The target is Type-4 uracil-DNA glycosylase from bacteria.

Target sequence: MSPIAAQAARCTACVLAETRTNVVFGSGSARSGIVFIGEAPGANEDAQGLPFVGRSGQLLDRLLAETGIARGDVYICNVVKCRPPGNRDPRPEEAVTCAPFLRAQLETLKPRVLCALGLHATRWLLPGKEPMAKLRGRVLEYRAIPTIATYHPAAILRSPGLKANALADLKRARALAEDVAAHEAGGGRH

Starting minibinder sequence: QDYEDDYEFMMIMYNLLEDGDFPAAFEIVKKMLKKPDLSEEEQEERMRAFIKAFRAWMKIRKALQ

Predicted structure:
Amino acid sequence: MSPIAAQAARCTACVLAETRTNVVFGSGSARSGIVFIGEAPGANEDAQGLPFVGRSGQLLDRLLAETGIARGDVYICNVVKCRPPGNRDPRPEEAVTCAPFLRAQLETLKPRVLCALGLHATRWLLPGKEPMAKLRGRVLEYRAIPTIATYHPAAILRSPGLKANALADLKRARALAEDVAAHEAGGGRH
Amino acid sequence: QDYEDDYEFMMIMYNLLEDGDFPAAFEIVKKMLKKPDLSEEEQEERMRAFIKAFRAWMKIRKALQ
């Protein structure tokens, strides 16, 4: 991970490098087998060089705690590693240009489960037009990796009624990671 | 909107690039550039931007191997 993180820190491949303060590569570990994927760094993330440390990040911490997931046991990152100016959504070409870093993270971490936070991250993994309400909570698949989509914490801040569904989605992600780990430990016995 | 459609096409293109189907990936780019409200100059400028992004993607991908 260090060589990949160092390359990302030096990256100037797209225009976001011109306005970022810090590259936000990712943080945590894959001890649980769970990798969380959000959209892009916000202002607090850009200033600190860490993902999910603003208000959305604090809500994510509470959701993890309420579902028995230690933040240090999961890896957290975003589709793009640099803050878009004004917190705009990443442009499609920016996401494609940055994609090799996320792909290399996933190849290195070998997650048991992916958890996509919000529609933008979900569509990076699974192109389509379905709304989040139809995608969340289902066991989806990205290149043979079980994938749970759920609401981005920012959406929950705007609409607190979404919290119960997000908690259910995180519990599903934890249960899946445990099931995959148990299957691996059993040596594939059927 | 147009941004959502472009994102969908770009992610389909990305998957095709990762699978090595370069002809199919470039057909997706051509569909993105044929939007009815773009002038010829805007279409050409977007094509150059996408080619630069694709080349940058290739260089990063190869460097990480």

All structures and binding changes described here are computed predictions, with nothing measured in the lab.

## Mutant 1: N15E

What happens when N15E puts a negative charge on the binder's first helix?

Result: The mutant ranks worse than the starting design, which remains the current lead. N15 only grazes target P127 and R143, whereas glutamate forms a salt bridge with R143 and both contacts and hydrogen-bonds to target Y142. However, binder Y7 loses its hydrogen bond to the backbone of target H120, and binder E8 stops packing against target K129. Those losses may outweigh the local gain.

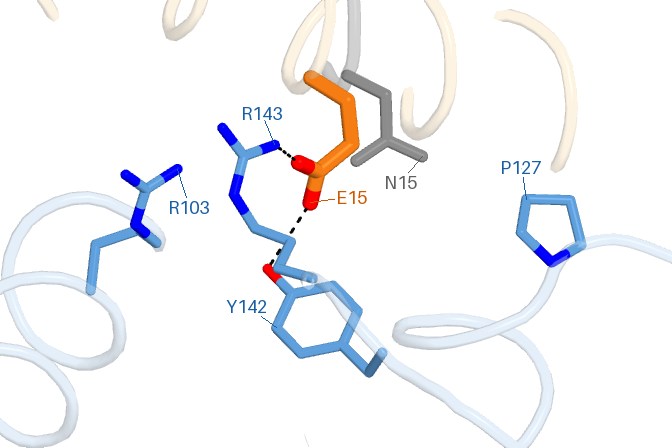
N15E near target R103, P127, Y142 and R143, with the old side chain gray, the new one orange and target residues blue. Each close-up shows one of several predicted models, with close polar atoms joined by dashes; the text counts only contacts that most of the models share.

## Mutant 2: M13L

Does it matter if M13L exchanges one hydrophobic side chain for another in helix 1?

Result: This is a better predicted binder, and it becomes the current lead. Neither residue keeps in touch with the target, but binder F54 now meets target V96. Leucine, less flexible than methionine, may act indirectly by adjusting how the binder's helices fit together.

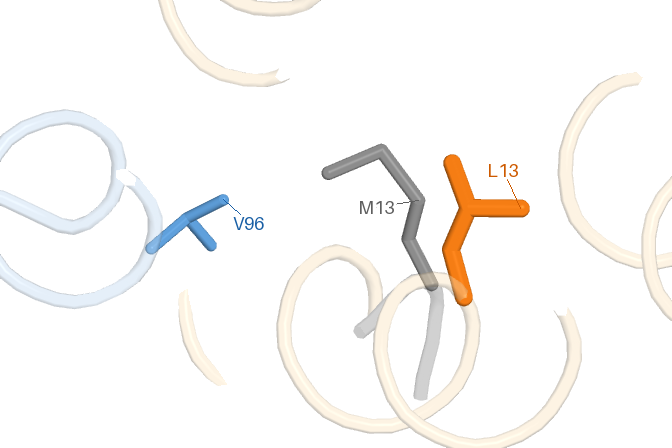
M13L, shown with target V96.

## Mutant 3: W57G

How does the binder fare when W57G removes a large side chain from helix 3?

Result: It outperforms the current lead in silico, and W57G is carried forward. Tryptophan rests against target P100, while glycine only brushes T97 and P100. Binder F50 takes over from F54 against target V96, and binder R61 approaches the like-charged target R103. Binder Y7 and L64 lose touch with target A95 and P100, respectively. Removing bulk may let helix 3 settle differently, though these mixed changes offer no clear explanation.

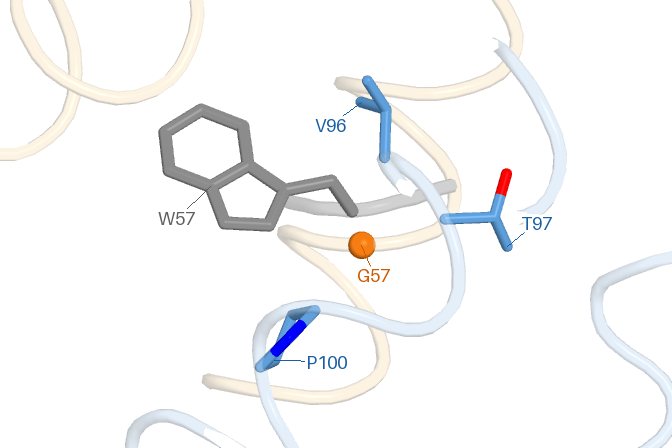
W57G beside target V96, T97 and P100.

## Mutant 4: Y7N

What follows when Y7N trades an aromatic ring in helix 1 for a small amide?

Result: The mutation is predicted to diminish binding greatly and is dropped. Tyrosine lies against target P92, H120, R123 and W124 and hydrogen-bonds to H120, including its backbone. Asparagine reaches only P92, and binder E8 also comes away from target P127 and G128. Despite some new contacts elsewhere, the short amide seems unable to fill the site that tyrosine spans.

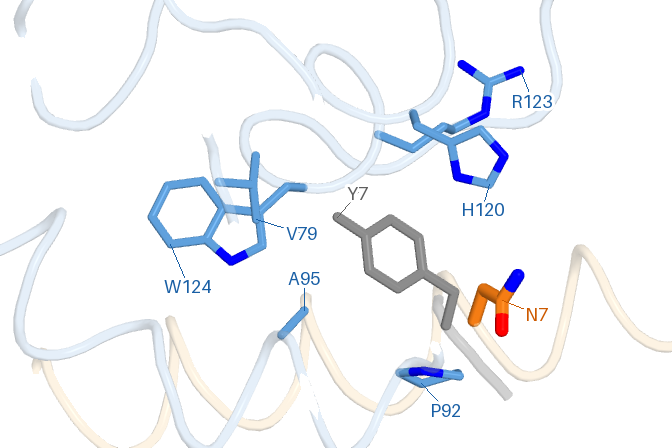
Y7N among target P92, H120, R123 and W124.

## Mutant 5: I28R

What does I28R do by replacing a hydrophobic residue in helix 2 with a charged one?

Result: The design ranks better and takes over as the current lead. Neither side chain makes lasting contact with the target, so the interface does not explain the gain. Arginine generally suits helices better than isoleucine, and an effect on the binder's own fold is one possibility.

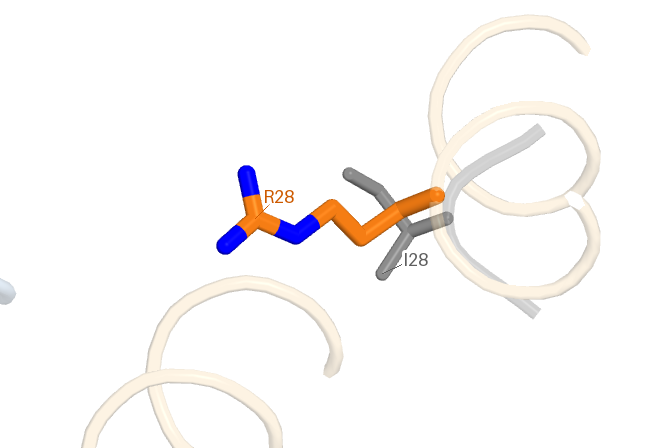
I28R, with no target residue near enough to draw.

## Mutant 6: M10F

How does helix 1 respond when M10F swaps a flexible chain for a flat ring?

Result: Predicted binding is essentially unchanged, and the current lead keeps M10. Phenylalanine covers target P92, E93 and V96, just as methionine does. Binder Y14 gains contact with target V96, and the backbone of binder A53 hydrogen-bonds to target T97, without evident benefit. Either side chain appears adequate for this largely nonpolar patch.

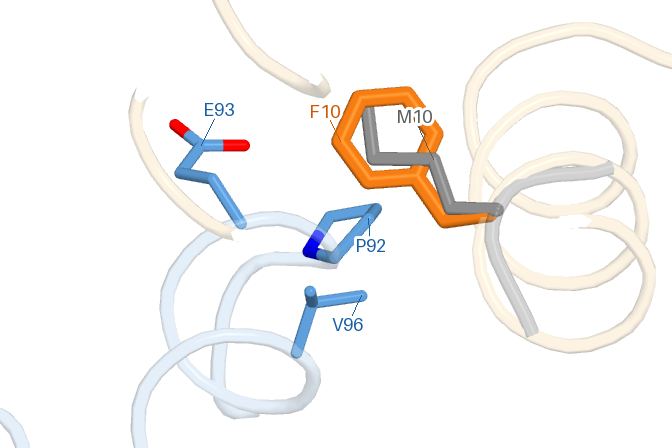
M10F against target P92, E93 and V96.

## Mutant 7: M11H

One residue along, what is the effect of a polar ring, introduced by M11H?

Result: The mutant is a much poorer predicted binder and is set aside. Methionine nestles against target W124 and P127, but histidine retains only P127. The whole binder shifts: its M10 and Y14 move onto target W124, while its Y3 and Y7 leave target P92. This suggests that methionine's hydrophobic contact helps hold helix 1 in register.

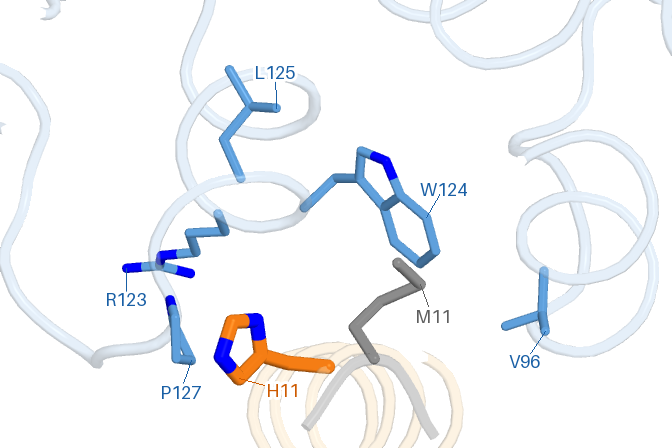
M11H with target V96, R123, W124, L125 and P127.

## Mutant 8: F50Y

What difference does a single hydroxyl make when F50Y adds it in helix 3?

Result: This mutant ranks far below the current lead, so F50 stays. Phenylalanine touches target V96, whereas tyrosine finds no stable partner on the target, and binder F54 meets V96 instead. Valine's side chain cannot hydrogen-bond, so the cost of burying a hydroxyl beside it may displace the ring.

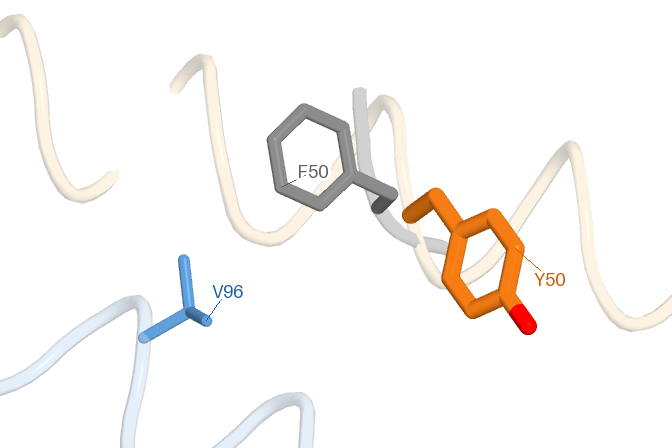
F50Y, shown with target V96.

## Mutant 9: Y7H

Back in helix 1, how does Y7H fare with its smaller aromatic ring?

Result: It underperforms badly in silico and is not kept. Histidine still touches target P92 and R123, but loses tyrosine's packing and hydrogen bonds with target H120 and W124. Neighbouring binder residues D6 and E8 lose contacts too. Together with Y7N, this suggests that the site needs tyrosine's size and reach.

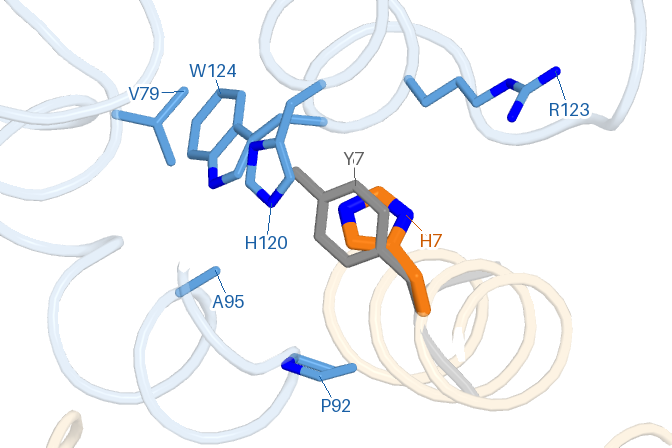
Y7H among target P92, H120, R123 and W124.

## Mutant 10: Y14F

What happens when Y14F takes the hydroxyl off another tyrosine in helix 1?

Result: The design is a poorer predicted binder, and the current lead stands. Tyrosine contacts target A99 and R103, while phenylalanine keeps only A99. The hydrogen bonds from binder Y7 to the target W124 backbone and from binder N15 to target R143 also disappear. The hydroxyl may supply the reach and polarity needed to lie against R103.

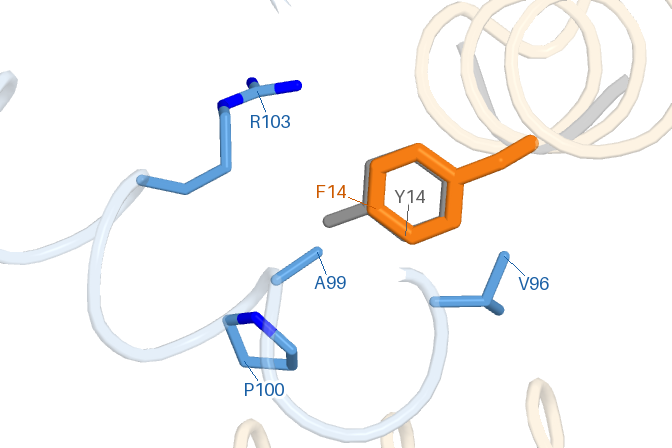
Y14F near target V96, A99, P100 and R103.

## Mutant 11: Y14Q

And what of Y14Q, which offers a polar tip without the ring?

Result: Predicted binding falls sharply, so tyrosine is retained. Glutamine also keeps target A99 and loses R103, and binder Y7 gives up its contact with target R123 and some of its hydrogen bonding. Since phenylalanine costs less, the ring probably helps to seat helix 1.

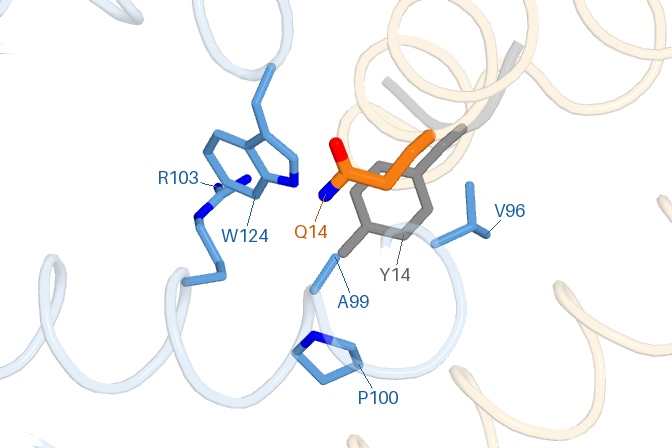
Y14Q near target V96, A99, P100, R103 and W124.

## Mutant 12: R61L

What comes of R61L, which turns a positive residue late in helix 3 hydrophobic?

Result: The mutant ranks much worse and is discarded. Arginine sits near the like charge of target R103, but also forms a salt bridge with target E107. Leucine gives up both interactions and leans on target P100, while binder M10 loses target V96. The salt bridge may be worth more than relief from the repulsion.

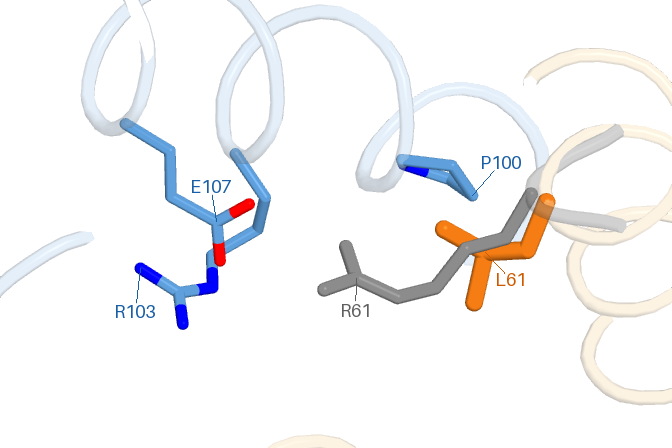
R61L beside target P100, R103 and E107.

## Mutant 13: M10W

How does the largest aromatic side chain perform when M10W places it in helix 1?

Result: It underperforms the current lead by a wide margin in silico, and M10 stays. Like methionine, tryptophan touches target P92, E93 and V96. Nearby, however, binder Y3 leaves target P92, and binder Y7 loses its hydrogen bonds to target H120. Given that phenylalanine is tolerated, tryptophan probably exceeds the available room and disturbs its neighbours.

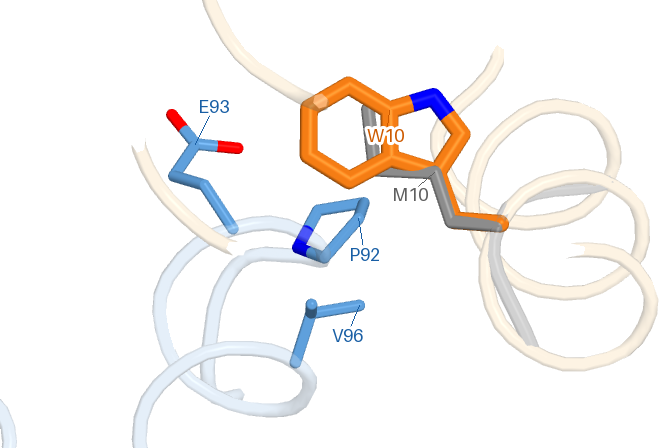
M10W against target P92, E93 and V96.

## Mutant 14: D6V

What if D6V replaces an acidic residue early in helix 1 with a nonpolar one?

Result: A large loss of binding is predicted, and the mutation is left behind. Aspartate sits against target P92, a contact that valine fails to maintain. Binder Y7 also loses packing and a hydrogen bond with target H120. Valine branches close to the backbone, which may unsettle the start of the helix.

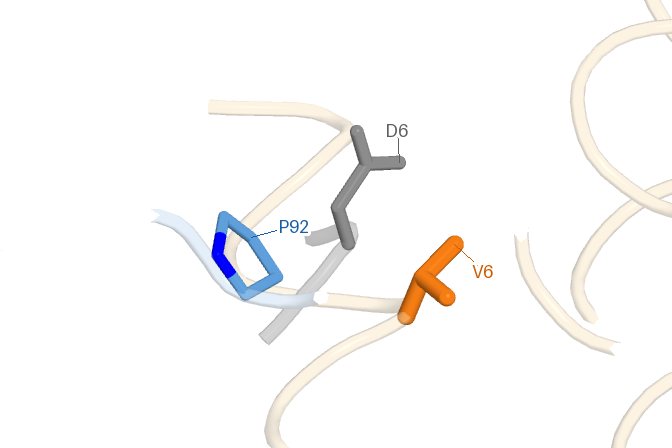
D6V, shown with target P92.

## Mutant 15: Y14D

How does a short, negatively charged side chain do in helix 1, as in Y14D?

Result: This is a far poorer predicted binder, leaving the current lead in place. Aspartate forms a salt bridge with target R103 but lacks tyrosine's packing against A99 and R103. Binder Y7 also loses its hydrogen bonds to the backbone of target H120 and W124. As with glutamine, polarity seems a poor substitute for the ring.

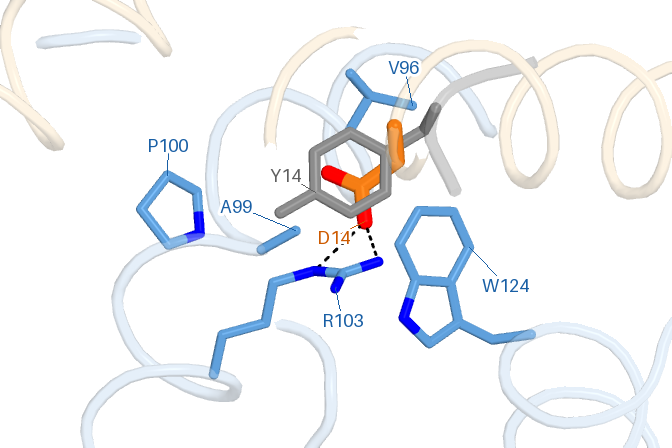
Y14D near target V96, A99, P100, R103 and W124.

## Mutant 16: D19G

What happens when D19G removes a side chain at the far end of helix 1?

Result: The design ranks much worse, so D19 is kept. Aspartate forms a salt bridge with target R143, while glycine has no persistent contact. Binder E18 pairs with R143 instead, but binder E8 and M11 both lose target P127. The substitute pairing may pull the helix out of position, and glycine's flexibility could also loosen it.

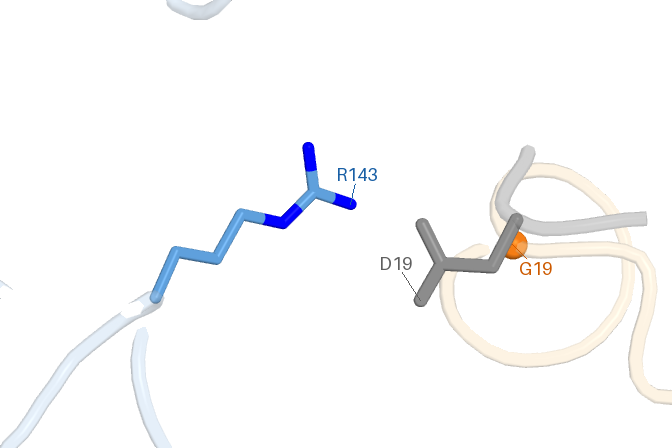
D19G, shown with target R143.

## What the target wants

The best design is M13L+I28R+W57G, a far better predicted binder than the starting design, and its interface is modelled with confidence.

Final sequence: QDYEDDYEFMMILYNLLEDGDFPAAFERVKKMLKKPDLSEEEQEERMRAFIKAFRAGMKIRKALQ

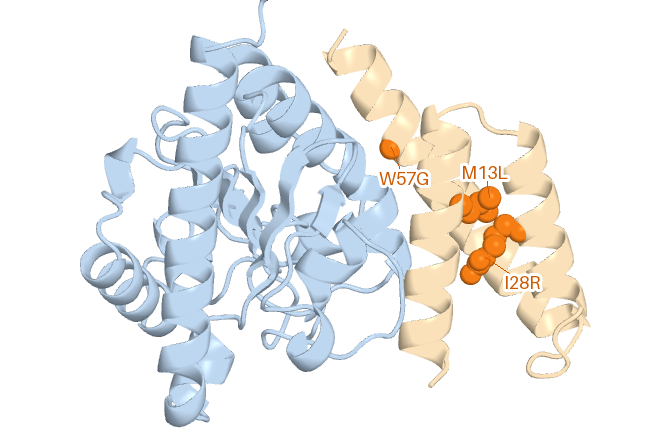
The final complex, with the target pale blue, the binder pale orange and the side chains changed by M13L+I28R+W57G as orange spheres.

The predictions favor an interface carried largely by binder helix 1. Position 7 wants tyrosine, reaching target H120 and W124, and many poorer mutants at other positions weaken its hydrogen bonds. Position 14 also prefers tyrosine, against target A99 and R103, with the ring apparently mattering more than the hydroxyl. Methionine suits position 11, and methionine or phenylalanine suits position 10. Aspartate is favored at position 6, beside target P92, and at position 19, opposite target R143.

On binder helix 3, the predictions favor phenylalanine at 50 against target V96, arginine at 61 paired with target E107, and glycine over tryptophan at 57. Away from the interface, they prefer binder L13 and R28.

They argue against shrinking binder Y7 or Y14, adding polarity at 11 or 50, placing tryptophan at 10, or removing the charges at 6, 19 and 61. A new salt bridge, as in N15E or Y14D, brings no predicted benefit here when established packing and hydrogen bonds are lost along the way.